Client: The target is the energy transducer TonB from Capnocytophaga: MKKYILILLTLLFVGFSYAQTEDKKEKTLEELIPPQFKECENINIPENKRFVCFKERLDKHVRDTFKYPEKAIKKKIVGRVDITFCINTDGTITTISVKAPHKLLENEAKRIIESLPTLIPAKDKDGKPTEVAITYPINFYLL
The starting antibody Fv is: VH: QVQLQQSGTELVMPGASVKMSCKASGYVFDFYTMHWVKQRPGQGLEWIGSIEPDNFYVSHNEKFKGKATLTVDESSSTAYMQLSSLTSEDSAVYFCSRSSFFQPFMAYWGQGTSVTVSS VL: DIVLTQSPAILSVSPGERVSFSCRASQNIKFFFHWYQQRTNESPRLIIKYISKLVSGIPSRFSGSGSGTDFTLSINSVESEDIADYYCQQSLESPYTFGGGTKLELK

In silico complex, binder last:
């Protein structure tokens, strides 16, 4: 009887503390207002809609600008390119690092990313523009 | 509140496989990257890889490609790591940790899962 | 892979002393550099992000500085709760890598 009461009180404290913490403060250690495409600027909260808009627009840009290099087609060069790019404080894009199986694929990945429009930059908790970086995979497959 | 709850201690034989879990709560699981980090007893930290839950994009440290398989179950907000072909070198504590899509630092960590591969 | 070299391996200090931890990167990693604290039997804890940005809830006696390839974590006046291992980490490119760690201990 006392043992079960203690176990129940322990579970209630854990659950209670968990719920209380979620209600009171939702600052995360990231402390970031995310970057955004201009087309997504007026999407209302909640943040899931803003994030989905960003991801969709980024994916669409890559799909719409992708052009398999003809020399890479002829040589049957394929693979995944991981490109890391910075969204600068002015919203411009800088390529930081590219991991690619071949220079031809590296060059196409850079072209795609560097053709992104100027974005709305990320902001810190004080509303000051801040730099962020994204690593994005671009897959080069031949059927 | 962000929480990462990892599965319990594993005692396993050489050559076996183990699958550990990291259950996330207090945030939208799909919006954040899950990382896995190895720490051998008395040693430093070693990044194993990461997975994005919304698209299943995986990045591996090449050292762990073929050793570690990263998966997620979005419906339960749980990340998994399977270690295969276990040897004594795999005896370690394994942490899961979270980063945002836009900020590649590991702000939140699980409590760790200890794996001991017996001889 | 980007190698991070931490020095020294062990720092022994008296309470109230100033201490500095060094981390050097094998190439320019720009601002993609972070510090973690790990107390005995605990998970790592992010204390400084992006070289010098103190994480919410971390005491102001902690600070970070540096640029490019050379980075420093400082504790202005060491307290007993600061006894831990400290790791630097780069996030410029995959694989993410950590330094080997520096152990802080009291004399």
């Amino acid at each position: 009887m006392k043992k079960y009461i203690l176990i129940l009180l322990t579970l209630l404290f854990v659950g209670f503390s968990y719920a209380q913490t979620e209600d009171k403060k939702e600052k995360t250690l990231e402390e970031l207002i995310p970057p955004q495409f201009k087309e997504c600027e007026n999407i209302n909260i909640p943040e899931n809609k803003r994030f989905v808009c960003f991801k969709e627009r980024l994916d669409k840009h890559v799909r719409d600008t992708f052009k398999y290099p003809e020399k890479a087609i002829k040589k049957k060069i394929v693979g995944r390119v991981d490109i890391t790019f910075c969204i600068n404080t002015d919203g411009t894009i800088t390529t930081i690092s590219v991991k690619a199986p071949h220079k031809l694929l590296e060059n196409e990945a850079k072209r795609i990313i560097e053709s992104l429009p100027t974005l709305i930059p990320a902001k810190d908790k004080d509303g000051k523009p801040t730099e962020v970086a994204i690593t994005y995979p671009i897959n080069f497959y031949l059927l | 509140q962000v929480q990462l709850q990892q599965s319990g201690t594993e005692l396993v034989m050489p050559g076996a496989s183990v699958k550990m879990s990291c259950k996330a709560s207090g945030y939208v699981f799909d919006f954040y990257t899950m990382h896995w980090v190895k720490q051998r007893p008395g040693q430093g930290l070693e990044w194993i890889g990461s997975i994005e839950p919304d698209n299943f994009y995986v990045s591996h440290n090449e050292k762990f490609k073929g050793k570690a398989t990263l998966t997620v179950d979005e419906s339960s907000s749980t990340a998994y790591m399977q270690l295969s072909s276990l040897t004594s070198e795999d005896s370690a504590v394994y942490f899961c940790s979270r980063s945002s899509f836009f900020q590649p630092f590991m702000a939140y960590w699980g409590q760790g899962t200890s794996v001991t591969v017996s001889s | 892979d980007i190698v991070l070299t931490q020095s020294p391996a062990i720092l022994s200090v008296s309470p109230g002393e100033r201490v500095s931890f060094s981390c050097r990167a094998s190439q320019n990693i720009k601002f993609f550099f972070h510090w973690y604290q790990q107390r005995t039997n605990e998970s790592p804890r992010l204390i400084i992000k992006y070289i010098s940005k103190l994480v919410s809830g971390i005491p102001s006696r902690f600070s970070g500085s540096g640029s490019g390839t050379d980075f420093t974590l400082s504790i202005n006046s060491v307290e007993s709760e600061d006894i831990a291992d400290y790791y630097c980490q780069q996030s410029l490119e995959s694989p993410y890598t950590f330094g080997g760690g520096t152990k802080l201990e009291l004399k």

Consultant: All structures and outcomes here are computed predictions, untested by experiment.

Client: What happens with H:F31N, H:Y57F and H:A107D together, numbering each chain sequentially?

Consultant: Predicted binding is greatly reduced. Residues prefixed H: or L: belong to the antibody, and the rest to the target. In CDR-H1, H:Asn31 keeps the old ring's contact with Phe51 but loses Asn48. In CDR-H2, H:Phe57 lacks the hydroxyl of tyrosine and gives up hydrogen bonds to Arg80 and Asp82, resting only on Pro137. In CDR-H3, H:Asp107 loses alanine's contact with Leu29. The pose shifts, and H:Arg98 loses its salt bridge to Glu30. No single replacement can be blamed, and the starting design remains the parent.

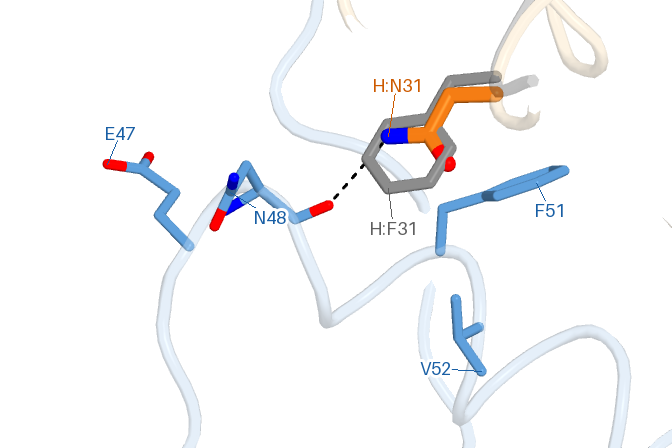
H:F31N near Glu47, Asn48, Phe51 and Val52, with the old side chain gray, the new one orange and target residues blue. Each close-up shows one of several predicted models, with close polar atoms joined by dashes; the discussion ignores those that don't recur across predictions.

Client: What about L:Y96W?

Consultant: Predicted binding is unchanged. Neither ring makes steady contact with the target from this CDR-L3 position, so the larger one appears to add nothing. The parent stays.

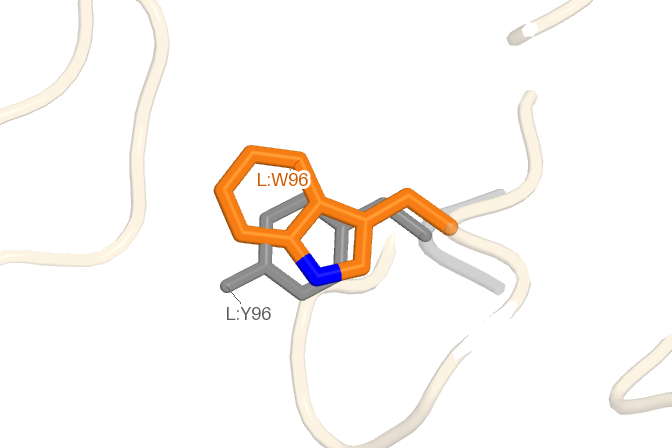
L:Y96W, with no target residue close enough to draw.

Client: And H:Y57D?

Consultant: This improves predicted binding. H:Tyr57 lies against Arg80 and Pro137 and hydrogen-bonds to Arg80 and Asp82. Aspartate trades all that for a salt bridge with Arg80, on a target strand, while the backbone hydrogen bond from H:Val58 to that arginine disappears. Pairing the charge seems worth more than the lost contacts. This design becomes the parent.

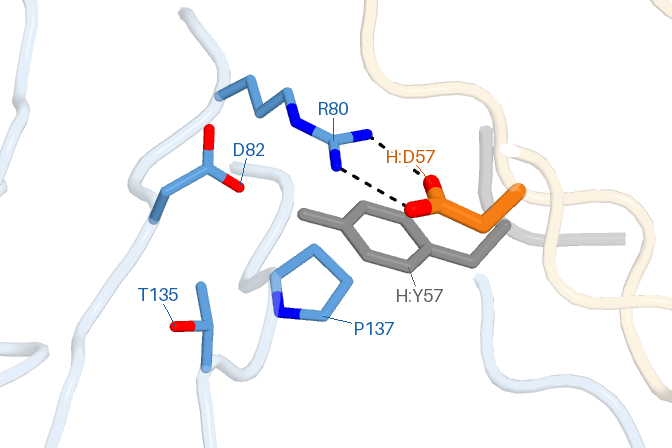
H:Y57D with Arg80, Asp82, Thr135 and Pro137.

Client: How do H:D54Y, H:A107D and L:K30H fare together?

Consultant: They leave predicted binding unchanged. In CDR-H2, H:Tyr54 exchanges aspartate's salt bridge with Lys55 for packing against Val52 and Lys55, while H:Glu52 takes over the charge pairing. H:Asp107 again loses Leu29, and in CDR-L1, L:His30 touches Ile96 as lysine does. The pose shifts, with the light chain gaining contact at Thr84 and CDR-H3 loosening around Glu30. Gains and losses may cancel, and nothing is kept.

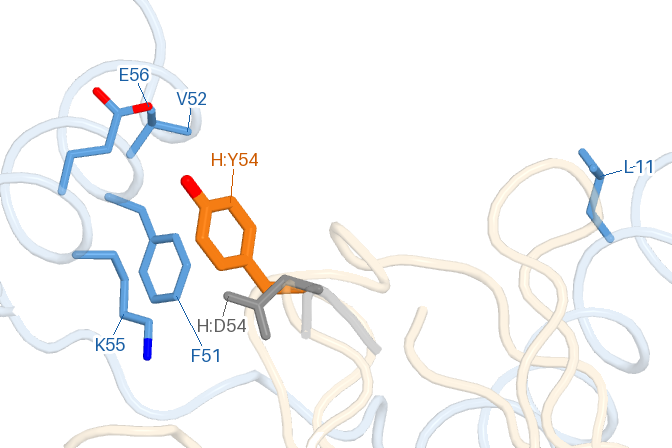
H:D54Y with Leu11, Phe51, Val52, Lys55 and Glu56.

Client: What do H:Y27E, H:D30I and H:P104V do?

Consultant: Predicted binding stays about the same. Position H:27 makes no steady contact either way, H:Ile30 only grazes Phe51, much like the aspartate, and H:Val104 loses proline's faint touch on Ala133. In a shifted pose, L:Asp1 pairs with Lys99 and L:Lys30 with Glu131, but H:Arg98 parts from Glu30 and H:Phe101 from Phe54. The parent is retained.

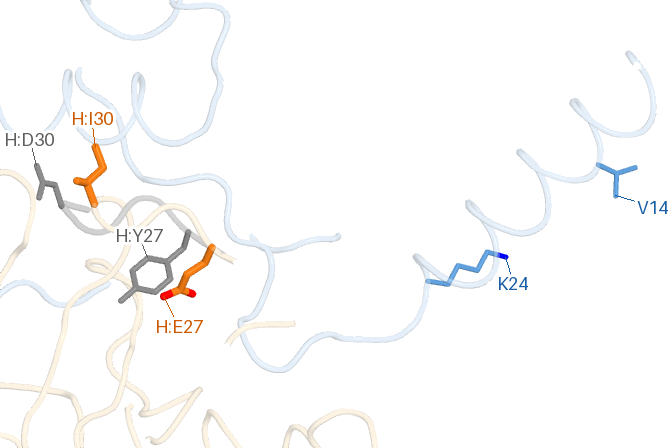
H:D30I and H:Y27E with Val14 and Lys24.

Client: What about H:D54Y alone?

Consultant: There is no real change in predicted binding. The salt bridge to Lys55 gives way to a ring lying against Phe51 and Lys55 on a target helix. Lysine has a long hydrocarbon stem as well as a charged tip, so either partner can suit it. The exchange looks even and is not carried forward.

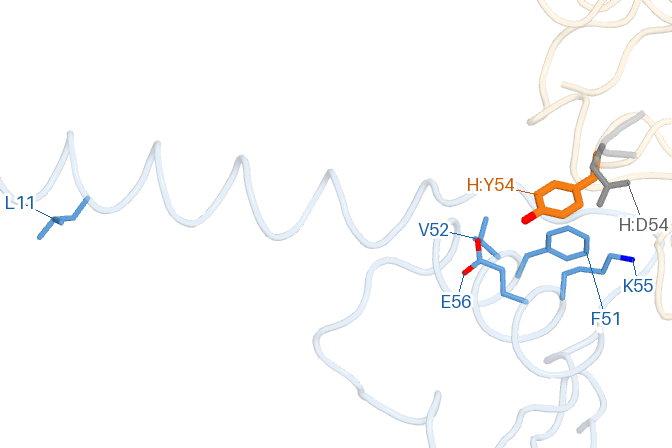
H:D54Y alone, with Leu11, Phe51, Val52, Lys55 and Glu56.

Client: And H:E52F, H:D54Y and H:V58I together?

Consultant: Predicted binding is improved. H:Glu52 has no steady contact in the parent, whereas H:Phe52 reaches Phe51. H:Tyr54 again trades the salt bridge for packing on Phe51 and Lys55, and now also hydrogen-bonds to Glu56. H:Ile58 only brushes Arg80, like valine. An aromatic cluster around Phe51 is a plausible explanation. Tyrosine alone is not enough, but the individual contributions here cannot be separated. All three enter the new parent.

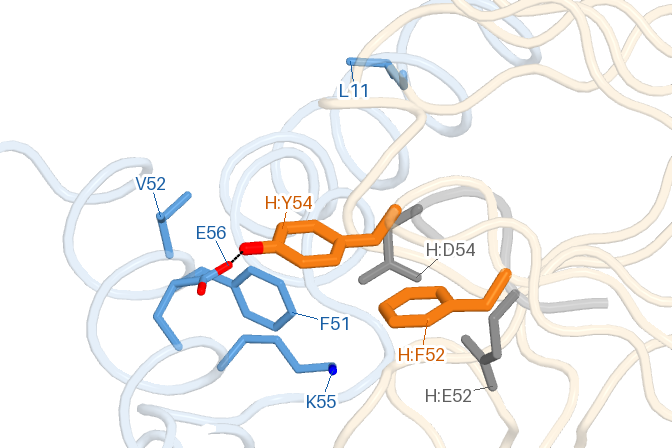
H:D54Y and H:E52F with Leu11, Phe51, Val52, Lys55 and Glu56.

Client: What does L:K30H do by itself?

Consultant: Predicted binding holds level. Histidine rests on the target's Ile96 just as lysine does, suggesting that this contact needs no fixed positive charge. The parent keeps lysine.

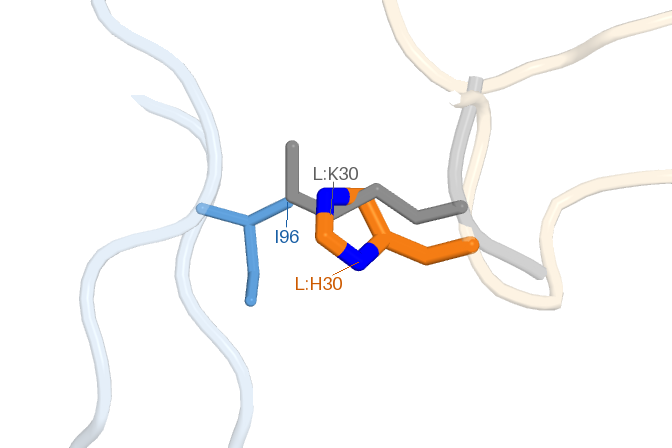
L:K30H beside the target's Ile96.

Client: How about H:V28I?

Consultant: It leaves predicted binding unchanged. The longer CDR-H1 side chain reaches Asn48, which valine does not steadily touch. A small nonpolar contact with a polar residue probably offers little, and it is not kept.

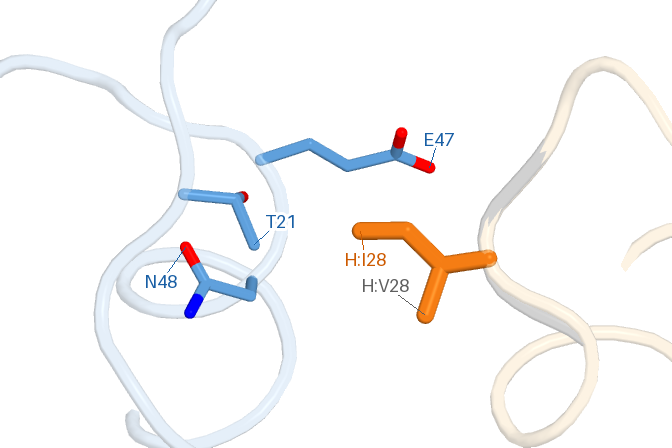
H:V28I with Thr21, Glu47 and Asn48, the old binder laid onto the new pose.

Client: And H:F31N on its own?

Consultant: Again, predicted binding is unchanged. H:Phe31 lies against Asn48, Phe51 and Val52. Asparagine loses Val52 but keeps Phe51 and hydrogen-bonds to Asn48, which may compensate. The parent stays. This replacement is also part of the first round's large drop, but that involves another parent and other replacements, so the cause there remains open.

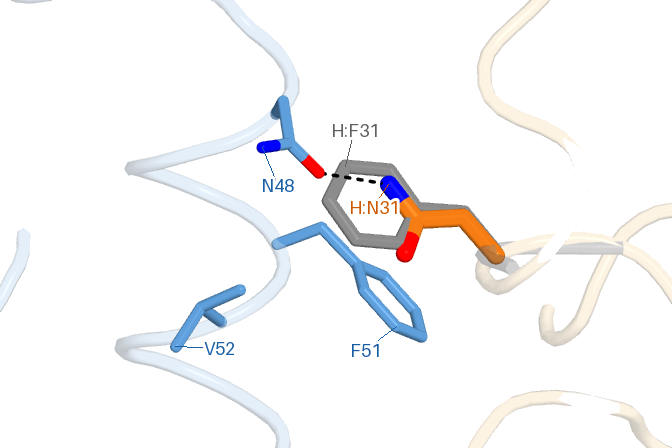
H:F31N with Asn48, Phe51 and Val52.

Client: What about the light-chain replacement L:F31N?

Consultant: Here predicted binding is reduced. This CDR-L1 ring only grazes Cys86 and Glu131, and asparagine makes no steady contact. That small local loss hardly explains the result, but the pose also shifts: H:Asp57 loses its salt bridge with Arg80, H:Tyr54 leaves Lys55 and H:Phe101 leaves Phe54. New light-chain salt bridges do not make up for it. The ring may help seat the antibody, and the parent keeps it.

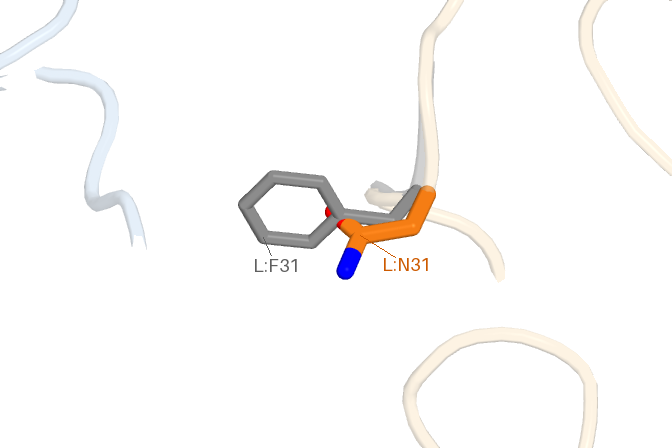
L:F31N, with the old binder laid onto the new pose and no target residue close enough to draw.

Client: What comes of H:N55D?

Consultant: Predicted binding is essentially unchanged. In CDR-H2, asparagine's faint contact with the target's Lys55 becomes a salt bridge. Its benefit may be offset by the cost of stripping water from the charges. The parent stays.

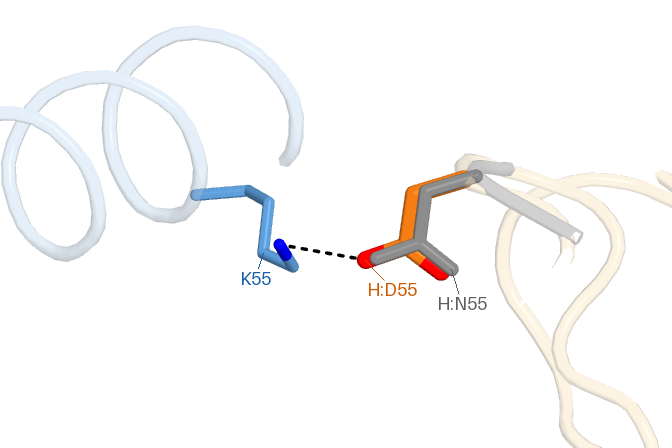
H:N55D beside the target's Lys55.

Client: And H:Y108K?

Consultant: This round also leaves predicted binding unchanged. H:Tyr108, at the end of CDR-H3, packs against Leu29 and hydrogen-bonds to its backbone. Lysine instead leans on Glu30 without forming a salt bridge, and other CDR-H3 contacts with Glu30 and Leu32 lapse. The contacts do not explain why this costs so little. Tyrosine stays.

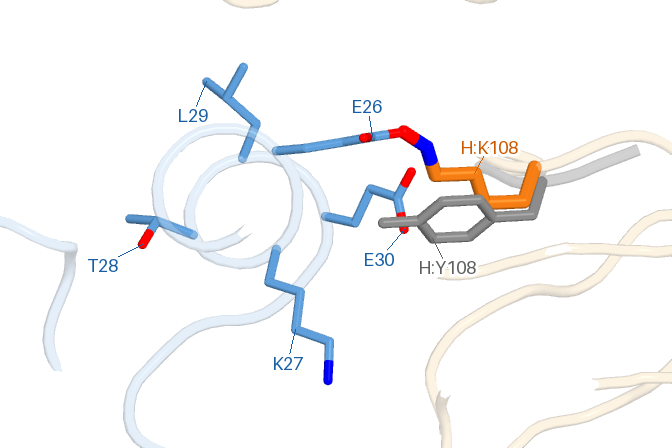
H:Y108K with Glu26, Lys27, Thr28, Leu29 and Glu30.

Client: What about H:S100N, H:A107Y and H:Y108N?

Consultant: Together they reduce predicted binding. H:Asn100 loses serine's contact with Glu30 and only skims Leu32. The much bulkier H:Tyr107 now presses on Glu30, while H:Asn108 loses Leu29. The pose shifts, drawing H:Phe31 off Phe51 and Val52, and H:Tyr54 off Lys55. Reshaping CDR-H3 against this target loop may unseat the contacts on the helix, though no single replacement can be blamed. None is kept.

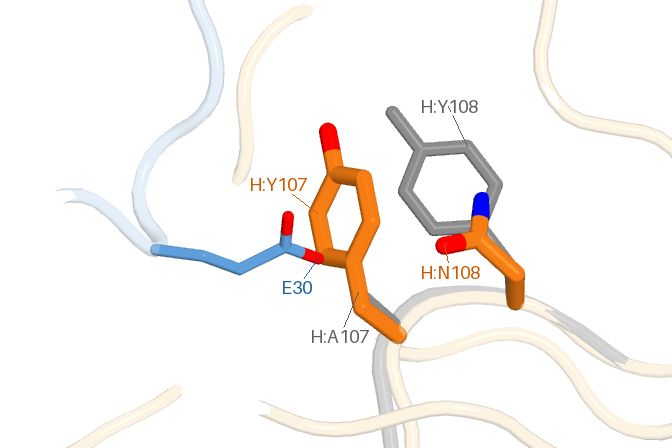
H:Y108N and H:A107Y with Glu30, the old binder laid onto the new pose.

Client: Which design is best overall?

Consultant: The parent from round seven, carrying H:E52F, H:D54Y, H:Y57D and H:V58I, all in CDR-H2. Its predicted binding is greatly improved over the start, and its interface is modelled with confidence. Its sequence is: VH: QVQLQQSGTELVMPGASVKMSCKASGYVFDFYTMHWVKQRPGQGLEWIGSIFPYNFDISHNEKFKGKATLTVDESSSTAYMQLSSLTSEDSAVYFCSRSSFFQPFMAYWGQGTSVTVSS VL: DIVLTQSPAILSVSPGERVSFSCRASQNIKFFFHWYQQRTNESPRLIIKYISKLVSGIPSRFSGSGSGTDFTLSINSVESEDIADYYCQQSLESPYTFGGGTKLELK

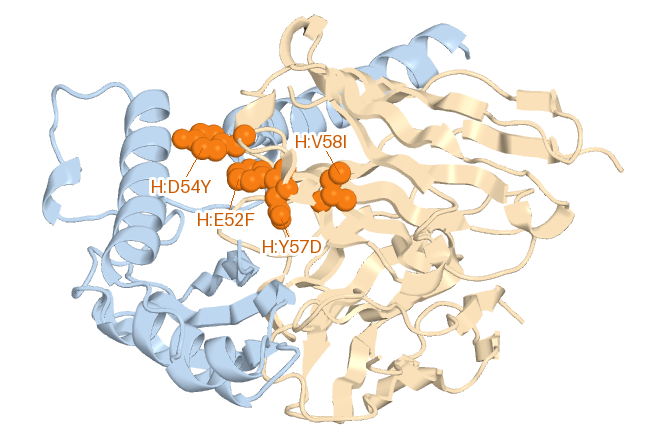
The whole final complex, with the target pale blue, the binder pale orange and side chains that differ from the start as orange spheres.

Client: What does this target want from a binder?

Consultant: The predictions favor aromatic side chains around Phe51. H:Phe101 and H:Phe102, never replaced here, cover Phe51, Phe54 and Ile134, while H:Phe52 and H:Tyr54 extend the patch along the helix. Arg80 favors an acidic partner at H:57, whereas Lys55 accepts either a ring or an acid. The loop at Leu29 and Glu30 is held by H:Arg98's salt bridge, by CDR-H3 packing and by hydrogen bonds to its backbone, including those from L:Lys49. Positions H:28, H:31, H:55, H:108, L:30 and L:96 tolerate the single replacements tried, without gain.

The predictions argue against exchanging L:Phe31 for asparagine, remodelling H:100, H:107 and H:108 together, or combining the first round's replacements. Each of those shifts the pose and gives up contacts on the Phe51 helix.